Designing a minibinder against a GCN5 family acetyltransferase

This site asks a binder to cover greasy side chains while also satisfying the charges and exposed backbone that lie among them. The target is a GCN5 family acetyltransferase from Comamonadaceae, possibly one domain of the full protein, and the binder has 64 residues. All structures here are computed, and calculation rather than experiment decides whether a substitution helps binding, hurts it or leaves it alone.

Target sequence: MDFQIRRATANDAPEVALLTRAAYAKWVPVIGREPLPMKADYETAVREHLVDLLHVDGVLAGLVEMIPEPQWLLIENLAVAPAFQGRGCARILLAQAEQTAKALQLQGLRLYTNKQFASNVDLYLHHGFAVDREEPFMGGFTVYMRKPLAPDNGPPVALD

Starting binder: QNFYPPHARLFSERDFADIQEGRATPRVRRLLEELARLGRHGRRYAAIYTKILREGEEARRAAQ

In silico complex, binder last:
């Protein structure tokens, strides 16, 4: 399996929007409305945020939209095309987000998601995110999660 | 100020119901303006809720 990650530009915005709608469509019957990512302006997102695209064997499989904050890299959107779900693409995209946070010298990753998107919450828990808090939102709950990254703190090079 | 969950704390469940039903009350308009002034992330969500508000308004008008 051959994959490529590249930064989205303005020309990618229509595909970012279509991919996001396709990835979130399964949640519409779960929450009784379109999730907010399906309503977002991705022309603005590719201009103002860090959006990385994952292609698998030349096919657009997923994306991660990242917003640097003073201490944390916010994962604003993580979307995997339905045909690629459950095949390790999210792990690759989360690794890209970790590399991005390290390159920016940030403390770690944070995100928020609908608590009812249970497979997504489980995915983040398995990748070392911890629940920070929950807040009521539009008849349900938003779950806020963080993953601190070791600051250049793989074991220090042992210097005798 | 924590900018990144402000939409959850600015809006009540009633405010979200008004947005979903397309009711552009003075309170909803004020809250959307306040959210938009919180920076890029605030503007993003203000735009999302404005879109939802307009869609609800159009749906009500089409049903008349």
């Amino acid at each position: 399996m051959d994959f490529q990650i590249r930064r989205a530009t303005a020309n990618d915005a229509p595909e970012v929007a279509l991919l996001t709608r396709a990835a979130y469509a399964k949640w519409v019957p779960v929450i009784g409305r379109e999730p907010l990512p399906m309503k977002a302006d991705y022309e603005t997102a590719v201009r103002e945020h860090l959006v990385d695209l994952l292609h698998v064997d030349g096919v657009l499989a997923g994306l991660v939209e990242m917003i640097p904050e003073p201490q944390w890299l916010l994962i604003e959107n993580l979307a995997v095309a339905p045909a690629f779900q459950g095949r390790g693409c999210a792990r690759i995209l989360l690794a890209q987000a970790e590399q991005t946070a390290k390159a920016l010298q940030l403390q770690g990753l944070r995100l928020y998601t609908n608590k009812q998107f249970a497979s997504n919450v489980d995915l983040y828990l398995h990748h070392g995110f911890a629940v920070d808090r929950e807040e009521p939102f539009m008849g349900g709950f938003t779950v806020y999660m963080r993953k601190p990254l070791a600051p250049d703190n793989g074991p220090p090079v042992a210097l005798d | 100020q924590n900018f990144y969950p402000p939409h959850a704390r600015l809006f009540s469940e009633r405010d979200f119901a008004d947005i979903q039903e397309g009711r552009a009350t003075p309170r909803v308009r004020r809250l959307l303006e306040e959210l938009a002034r919180l920076g890029r992330h605030g503007r993003r969500y203000a735009a999302i809720y404005t879109k939802i508000l307009r869609e609800g308004e159009e749906a009500r008008r089409a049903a008349q």

Each variant is built on and compared with the parent sequence, meaning the best design so far.

What happens with serine in place of the binder's Pro5 and arginine in place of His7? Neither original residue touches the target steadily.

Result: The variant underperforms badly in silico, with no reliable docking. Lost contacts cannot explain this; the shape of the binder's first loop or helix may be disturbed by either substitution.

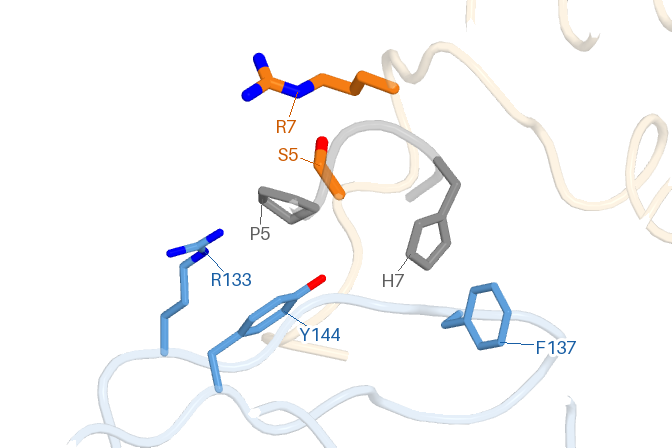
Pro5 to serine and His7 to arginine, overlaid on the earlier pose near target Arg133, Phe137 and Tyr144, with old side chains gray, new ones orange and target residues blue. Each close-up shows one of several predicted models, with close polar atoms joined by dashes; a bond that most other predictions lack is treated as absent in the text.

How does lysine fare in place of Glu13? This glutamate, in the binder's second helix, hydrogen-bonds to the backbone of target Met138 and Gly139 and rests against Met138.

Result: It underperforms by a wide margin, and the model cannot place it confidently. A carboxylate can accept hydrogen bonds from backbone NH groups, a job lysine presumably cannot take over.

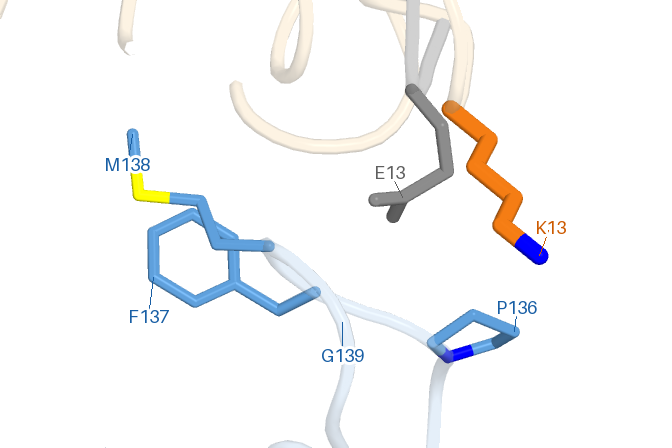
Glu13 to lysine, beside target Pro136, Phe137, Met138 and Gly139.

What about tyrosine in place of His41, in the binder's fourth helix? The histidine hydrogen-bonds to target Glu76 and Tyr112 and leans on the latter.

Result: The variant is about level with the parent sequence, which is retained. Tyrosine makes no lasting contact, suggesting that the histidine's bonds contribute little.

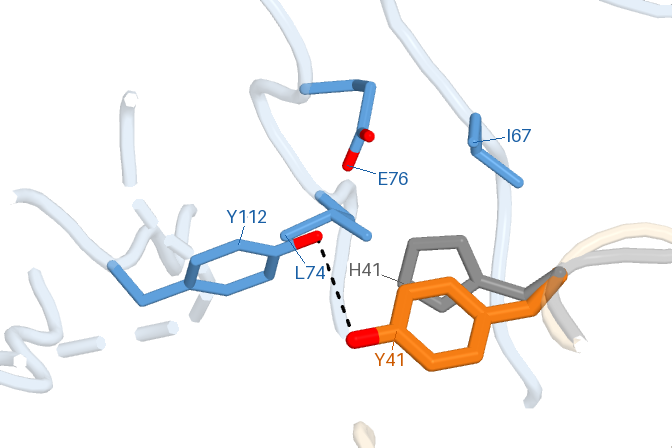
His41 to tyrosine, with target Ile67, Leu74, Glu76 and Tyr112.

What follows from tyrosine in place of Phe16 together with aspartate in place of Tyr45? Binder Phe16 lies against target Phe137 and Met138. Tyr45, in the fourth helix, touches target Leu36 and Tyr112 and hydrogen-bonds to Glu76 and Tyr112.

Result: The pair underperforms in silico and yields no dependable pose. Aspartate removes a ring and brings negative charge toward Glu76, a plausible cause, though this variant cannot separate the substitutions.

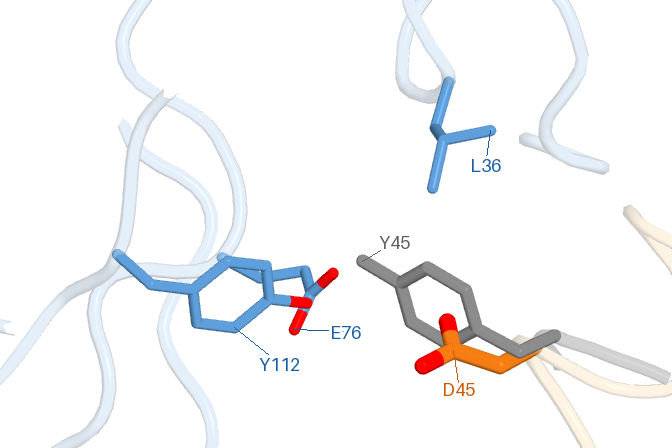
Tyr45 to aspartate, with target Leu36, Glu76 and Tyr112.

What does tyrosine do in place of Glu13, the binder's link to the backbone of target Met138 and Gly139?

Result: The variant falls far below the parent sequence, its placement uncertain. As with lysine, the likely problem is the missing carboxylate, for which a bulky phenol is a poor stand-in.

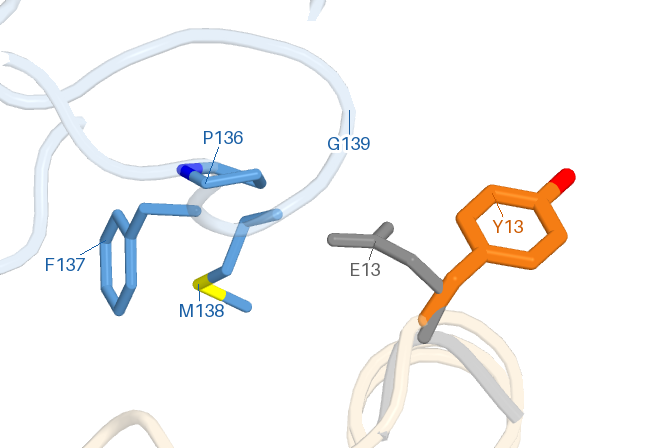
Glu13 to tyrosine, beside target Pro136, Phe137, Met138 and Gly139.

How does the fourth helix respond to valine in place of Tyr49 and aspartate in place of Lys51? Tyr49 rests on target Leu36, while Lys51 only grazes target Lys39.

Result: The variant underperforms severely, and no convincing complex emerges. Valine may be too short to cover Leu36, and both newcomers favor helices only weakly, so either could be responsible.

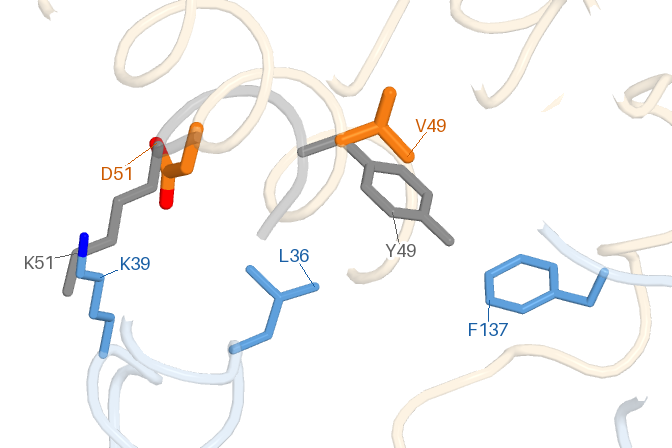
Tyr49 to valine and Lys51 to aspartate, with target Leu36, Lys39 and Phe137.

And threonine in place of Tyr45, with methionine in place of Lys51? The binder's tyrosine spans target Leu36, Glu76 and Tyr112, and its lysine brushes Lys39.

Result: This pair greatly underperforms in silico, without a trustworthy pose. Both variants lacking Tyr45 fare poorly, which suggests its long reach matters, but each carries a second substitution.

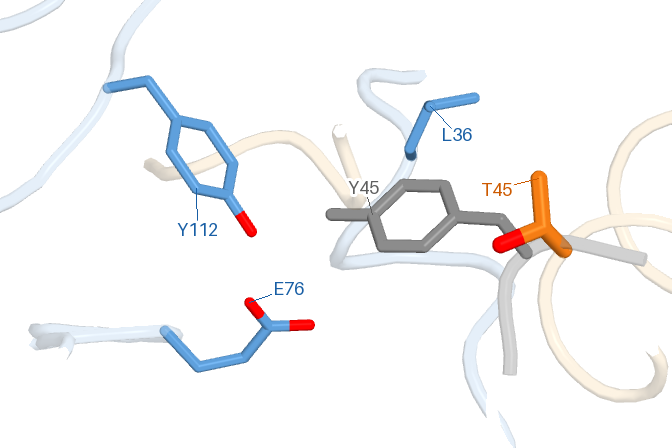
Tyr45 to threonine, with target Leu36, Glu76 and Tyr112.

What does tyrosine in place of Phe16 do alone? The original ring, in the second helix, sits against target Phe137 and Met138.

Result: Predicted binding is essentially unchanged, and the parent sequence stays. Tyrosine keeps both contacts, so the hydroxyl seems tolerated. That points to aspartate at binder position 45 as the trouble in the earlier pair.

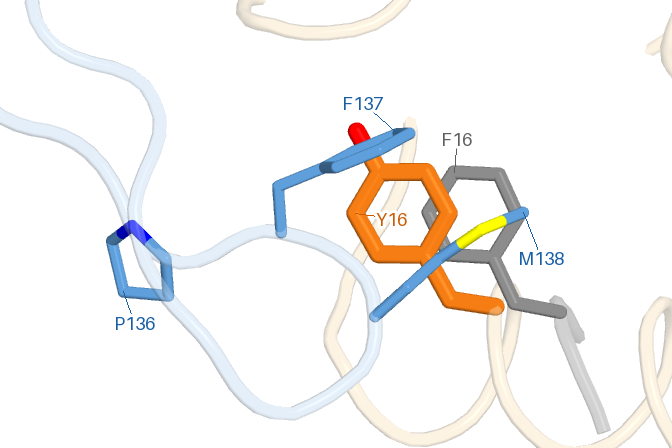
Phe16 to tyrosine, with target Pro136, Phe137 and Met138.

What comes of glutamine in place of Arg44 and aspartate in place of Glu55? Both sit in the fourth helix, Arg44 forming salt bridges with target Glu65 and Glu76, and Glu55 with Lys39.

Result: The variant underperforms the parent sequence. Aspartate keeps the bridge to Lys39, but glutamine only skims target Thr44, Glu48 and His49. Giving up interactions with little in return may be the cost, although the shorter acid could contribute.

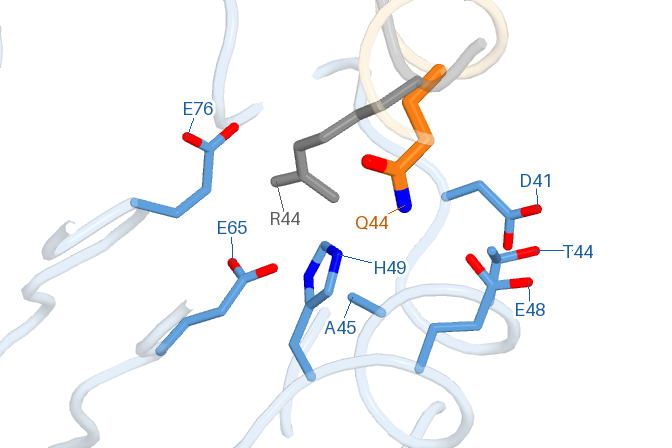
Arg44 to glutamine, among target Asp41, Thr44, Ala45, Glu48, His49, Glu65 and Glu76.

What is the effect of aspartate in place of Phe3 and arginine in place of Ala8? Phe3, in the binder's opening loop, has no steady partner, and Ala8, in its first helix, scarcely reaches target Pro136.

Result: The variant outperforms in silico and becomes the parent sequence. Asp3 forms a salt bridge with target Arg146 and, through its backbone, a hydrogen bond to Arg110, despite lying near the like-charged Asp132. Arg8 lies along target Phe137 and hydrogen-bonds to Thr142. Two nearly idle positions now engage the target, and either or both may supply the gain.

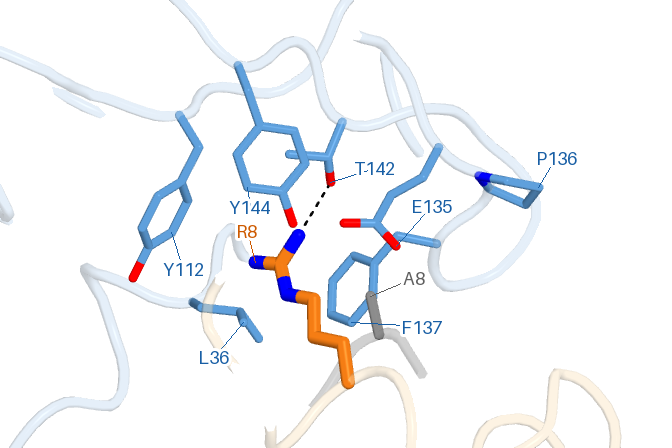
Ala8 to arginine, with target Leu36, Tyr112, Glu135, Pro136, Phe137, Thr142 and Tyr144.

What happens with leucine in place of Pro5? In the current parent sequence, this loop proline touches target Tyr112 and Tyr144.

Result: Leucine outperforms proline and is carried forward. It meets the same two tyrosines, and its larger hydrocarbon side chain probably covers them better. Binder Arg8 also gains a salt bridge to target Glu135, while a few polar contacts elsewhere disappear.

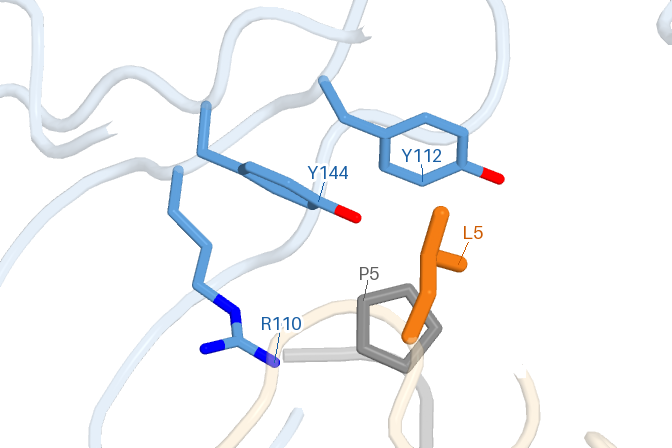
Pro5 to leucine, with target Arg110, Tyr112 and Tyr144.

How does histidine fare in place of Leu5, which nestles against target Tyr112 and Tyr144?

Result: It underperforms sharply. The binder shifts, histidine barely reaches target Phe137, and binder Tyr45 loses its hydrogen bond to Tyr112. A polar ring seems ill suited to this aromatic patch.

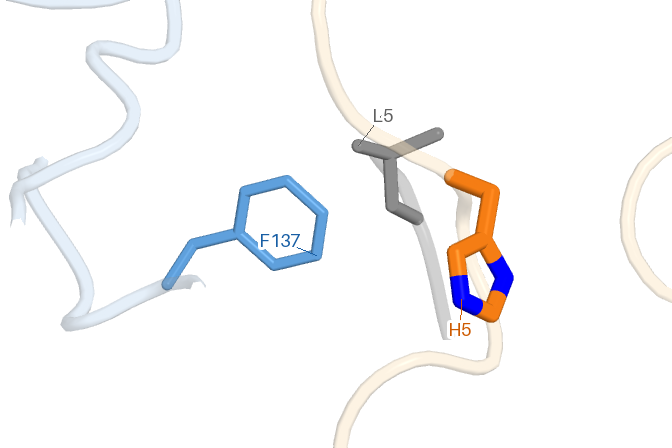
Leu5 to histidine near target Phe137, with the earlier binder overlaid on the new pose.

What about aspartate in place of Leu5, facing the same target tyrosines?

Result: This variant also underperforms heavily in silico. The pose moves, aspartate ends up against target Phe137, and binder Arg8 and Tyr45 each lose a hydrogen bond. Burying a charge against the tyrosines is probably too costly, again suggesting a preference for a nonpolar residue.

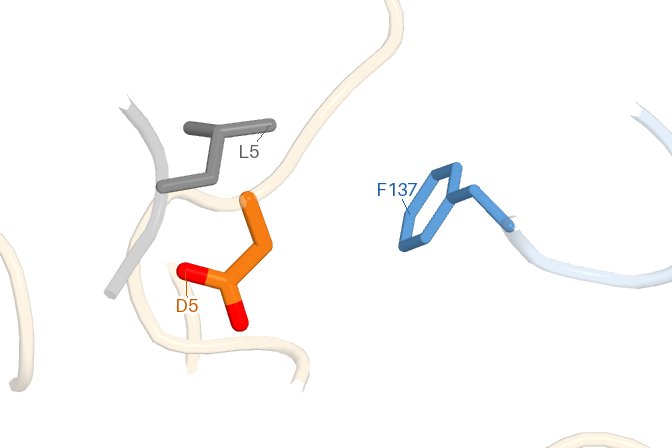
Leu5 to aspartate near target Phe137, with the earlier binder overlaid on the new pose.

What does glutamate do in place of Arg8? The binder's arginine pairs with target Glu135, lies along Phe137 and hydrogen-bonds to Thr142.

Result: The variant trails the parent sequence by a long way. Glutamate touches and hydrogen-bonds to target Tyr144 but keeps none of arginine's partners. Repulsion from Glu135 and the loss of packing against Phe137 are likely reasons.

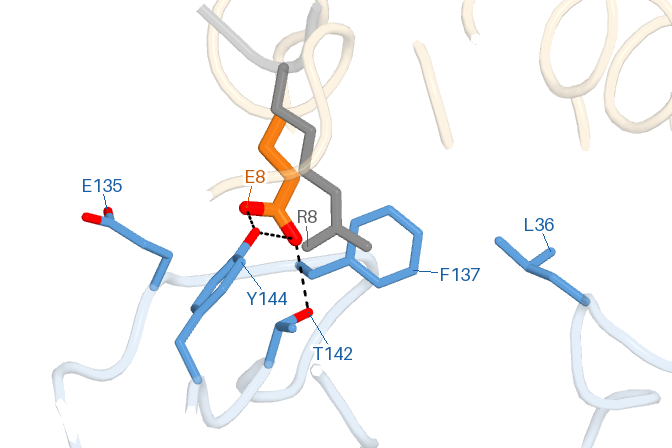
Arg8 to glutamate, with target Leu36, Glu135, Phe137, Thr142 and Tyr144.

What follows from glutamine in place of Lys51, which now rests against target Lys39?

Result: Glutamine underperforms lysine in silico. It still touches Lys39, so the contacts offer no clear explanation.

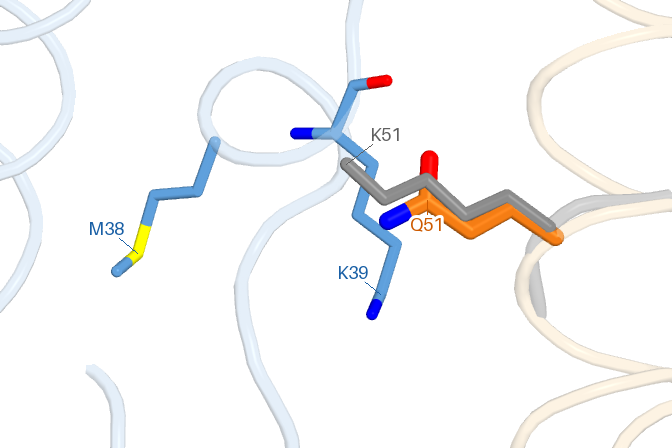
Lys51 to glutamine, with target Met38 and Lys39.

What is the effect of phenylalanine in place of Arg44? The binder's arginine makes salt bridges with target Glu65 and Glu76 and presses against His49 and Glu76.

Result: The variant outperforms the parent sequence and replaces it. The salt bridges go, but the ring settles against target Ala40, Thr44, Ala45 and His49. Snug packing appears to be worth more here than charge pairing, and the earlier glutamine offered neither.

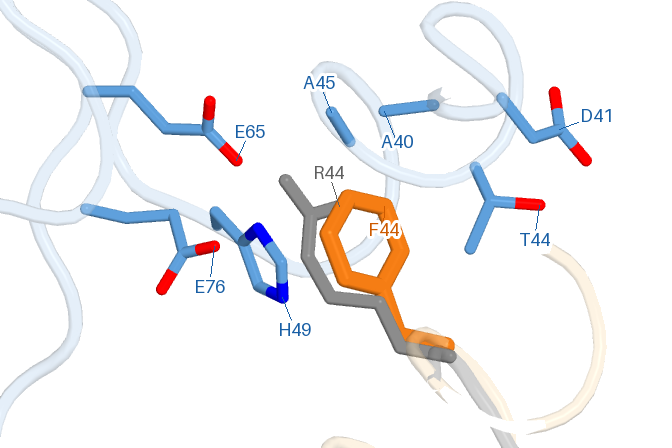
Arg44 to phenylalanine, among target Ala40, Asp41, Thr44, Ala45, His49, Glu65 and Glu76.

This last variant is the best overall. With Asp3, Leu5, Arg8 and Phe44, it far outperforms the starting binder in silico, and its interface is predicted with confidence.

Final binder: QNDYLPHRRLFSERDFADIQEGRATPRVRRLLEELARLGRHGRFYAAIYTKILREGEEARRAAQ

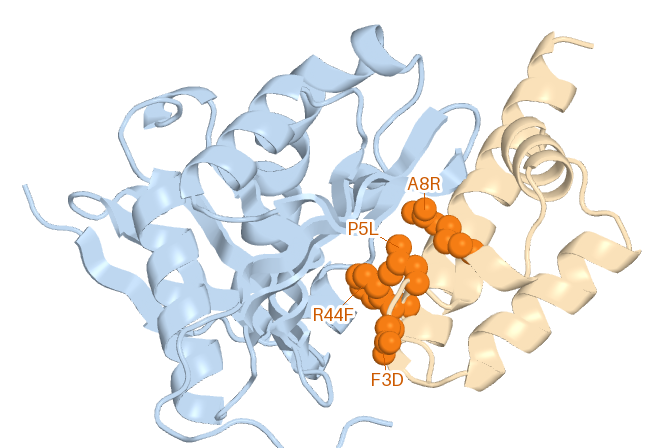
The whole final complex, with the target pale blue, the binder pale orange and side chains that differ from the start as orange spheres.

At the binder's N-terminal end, the predictions favor a nonpolar side chain at position 5, against target Tyr112 and Tyr144, and arginine at 8, reaching Phe137 and Thr142. Aspartate at 3 arrives with that arginine, so its own value is uncertain. The target loop at Met138 and Gly139 favors glutamate at binder position 13, with phenylalanine or tyrosine alongside at 16.

In the fourth helix, the predictions favor phenylalanine at 44 and lysine at 51. Tyr45 and Tyr49, covering target Leu36, look worth keeping, though they are only replaced in paired substitutions, while position 41 tolerates tyrosine. The choices they disfavor are histidine or aspartate at 5, glutamate at 8, lysine or tyrosine at 13, glutamine at 51 and, probably, short side chains at 45 and 49.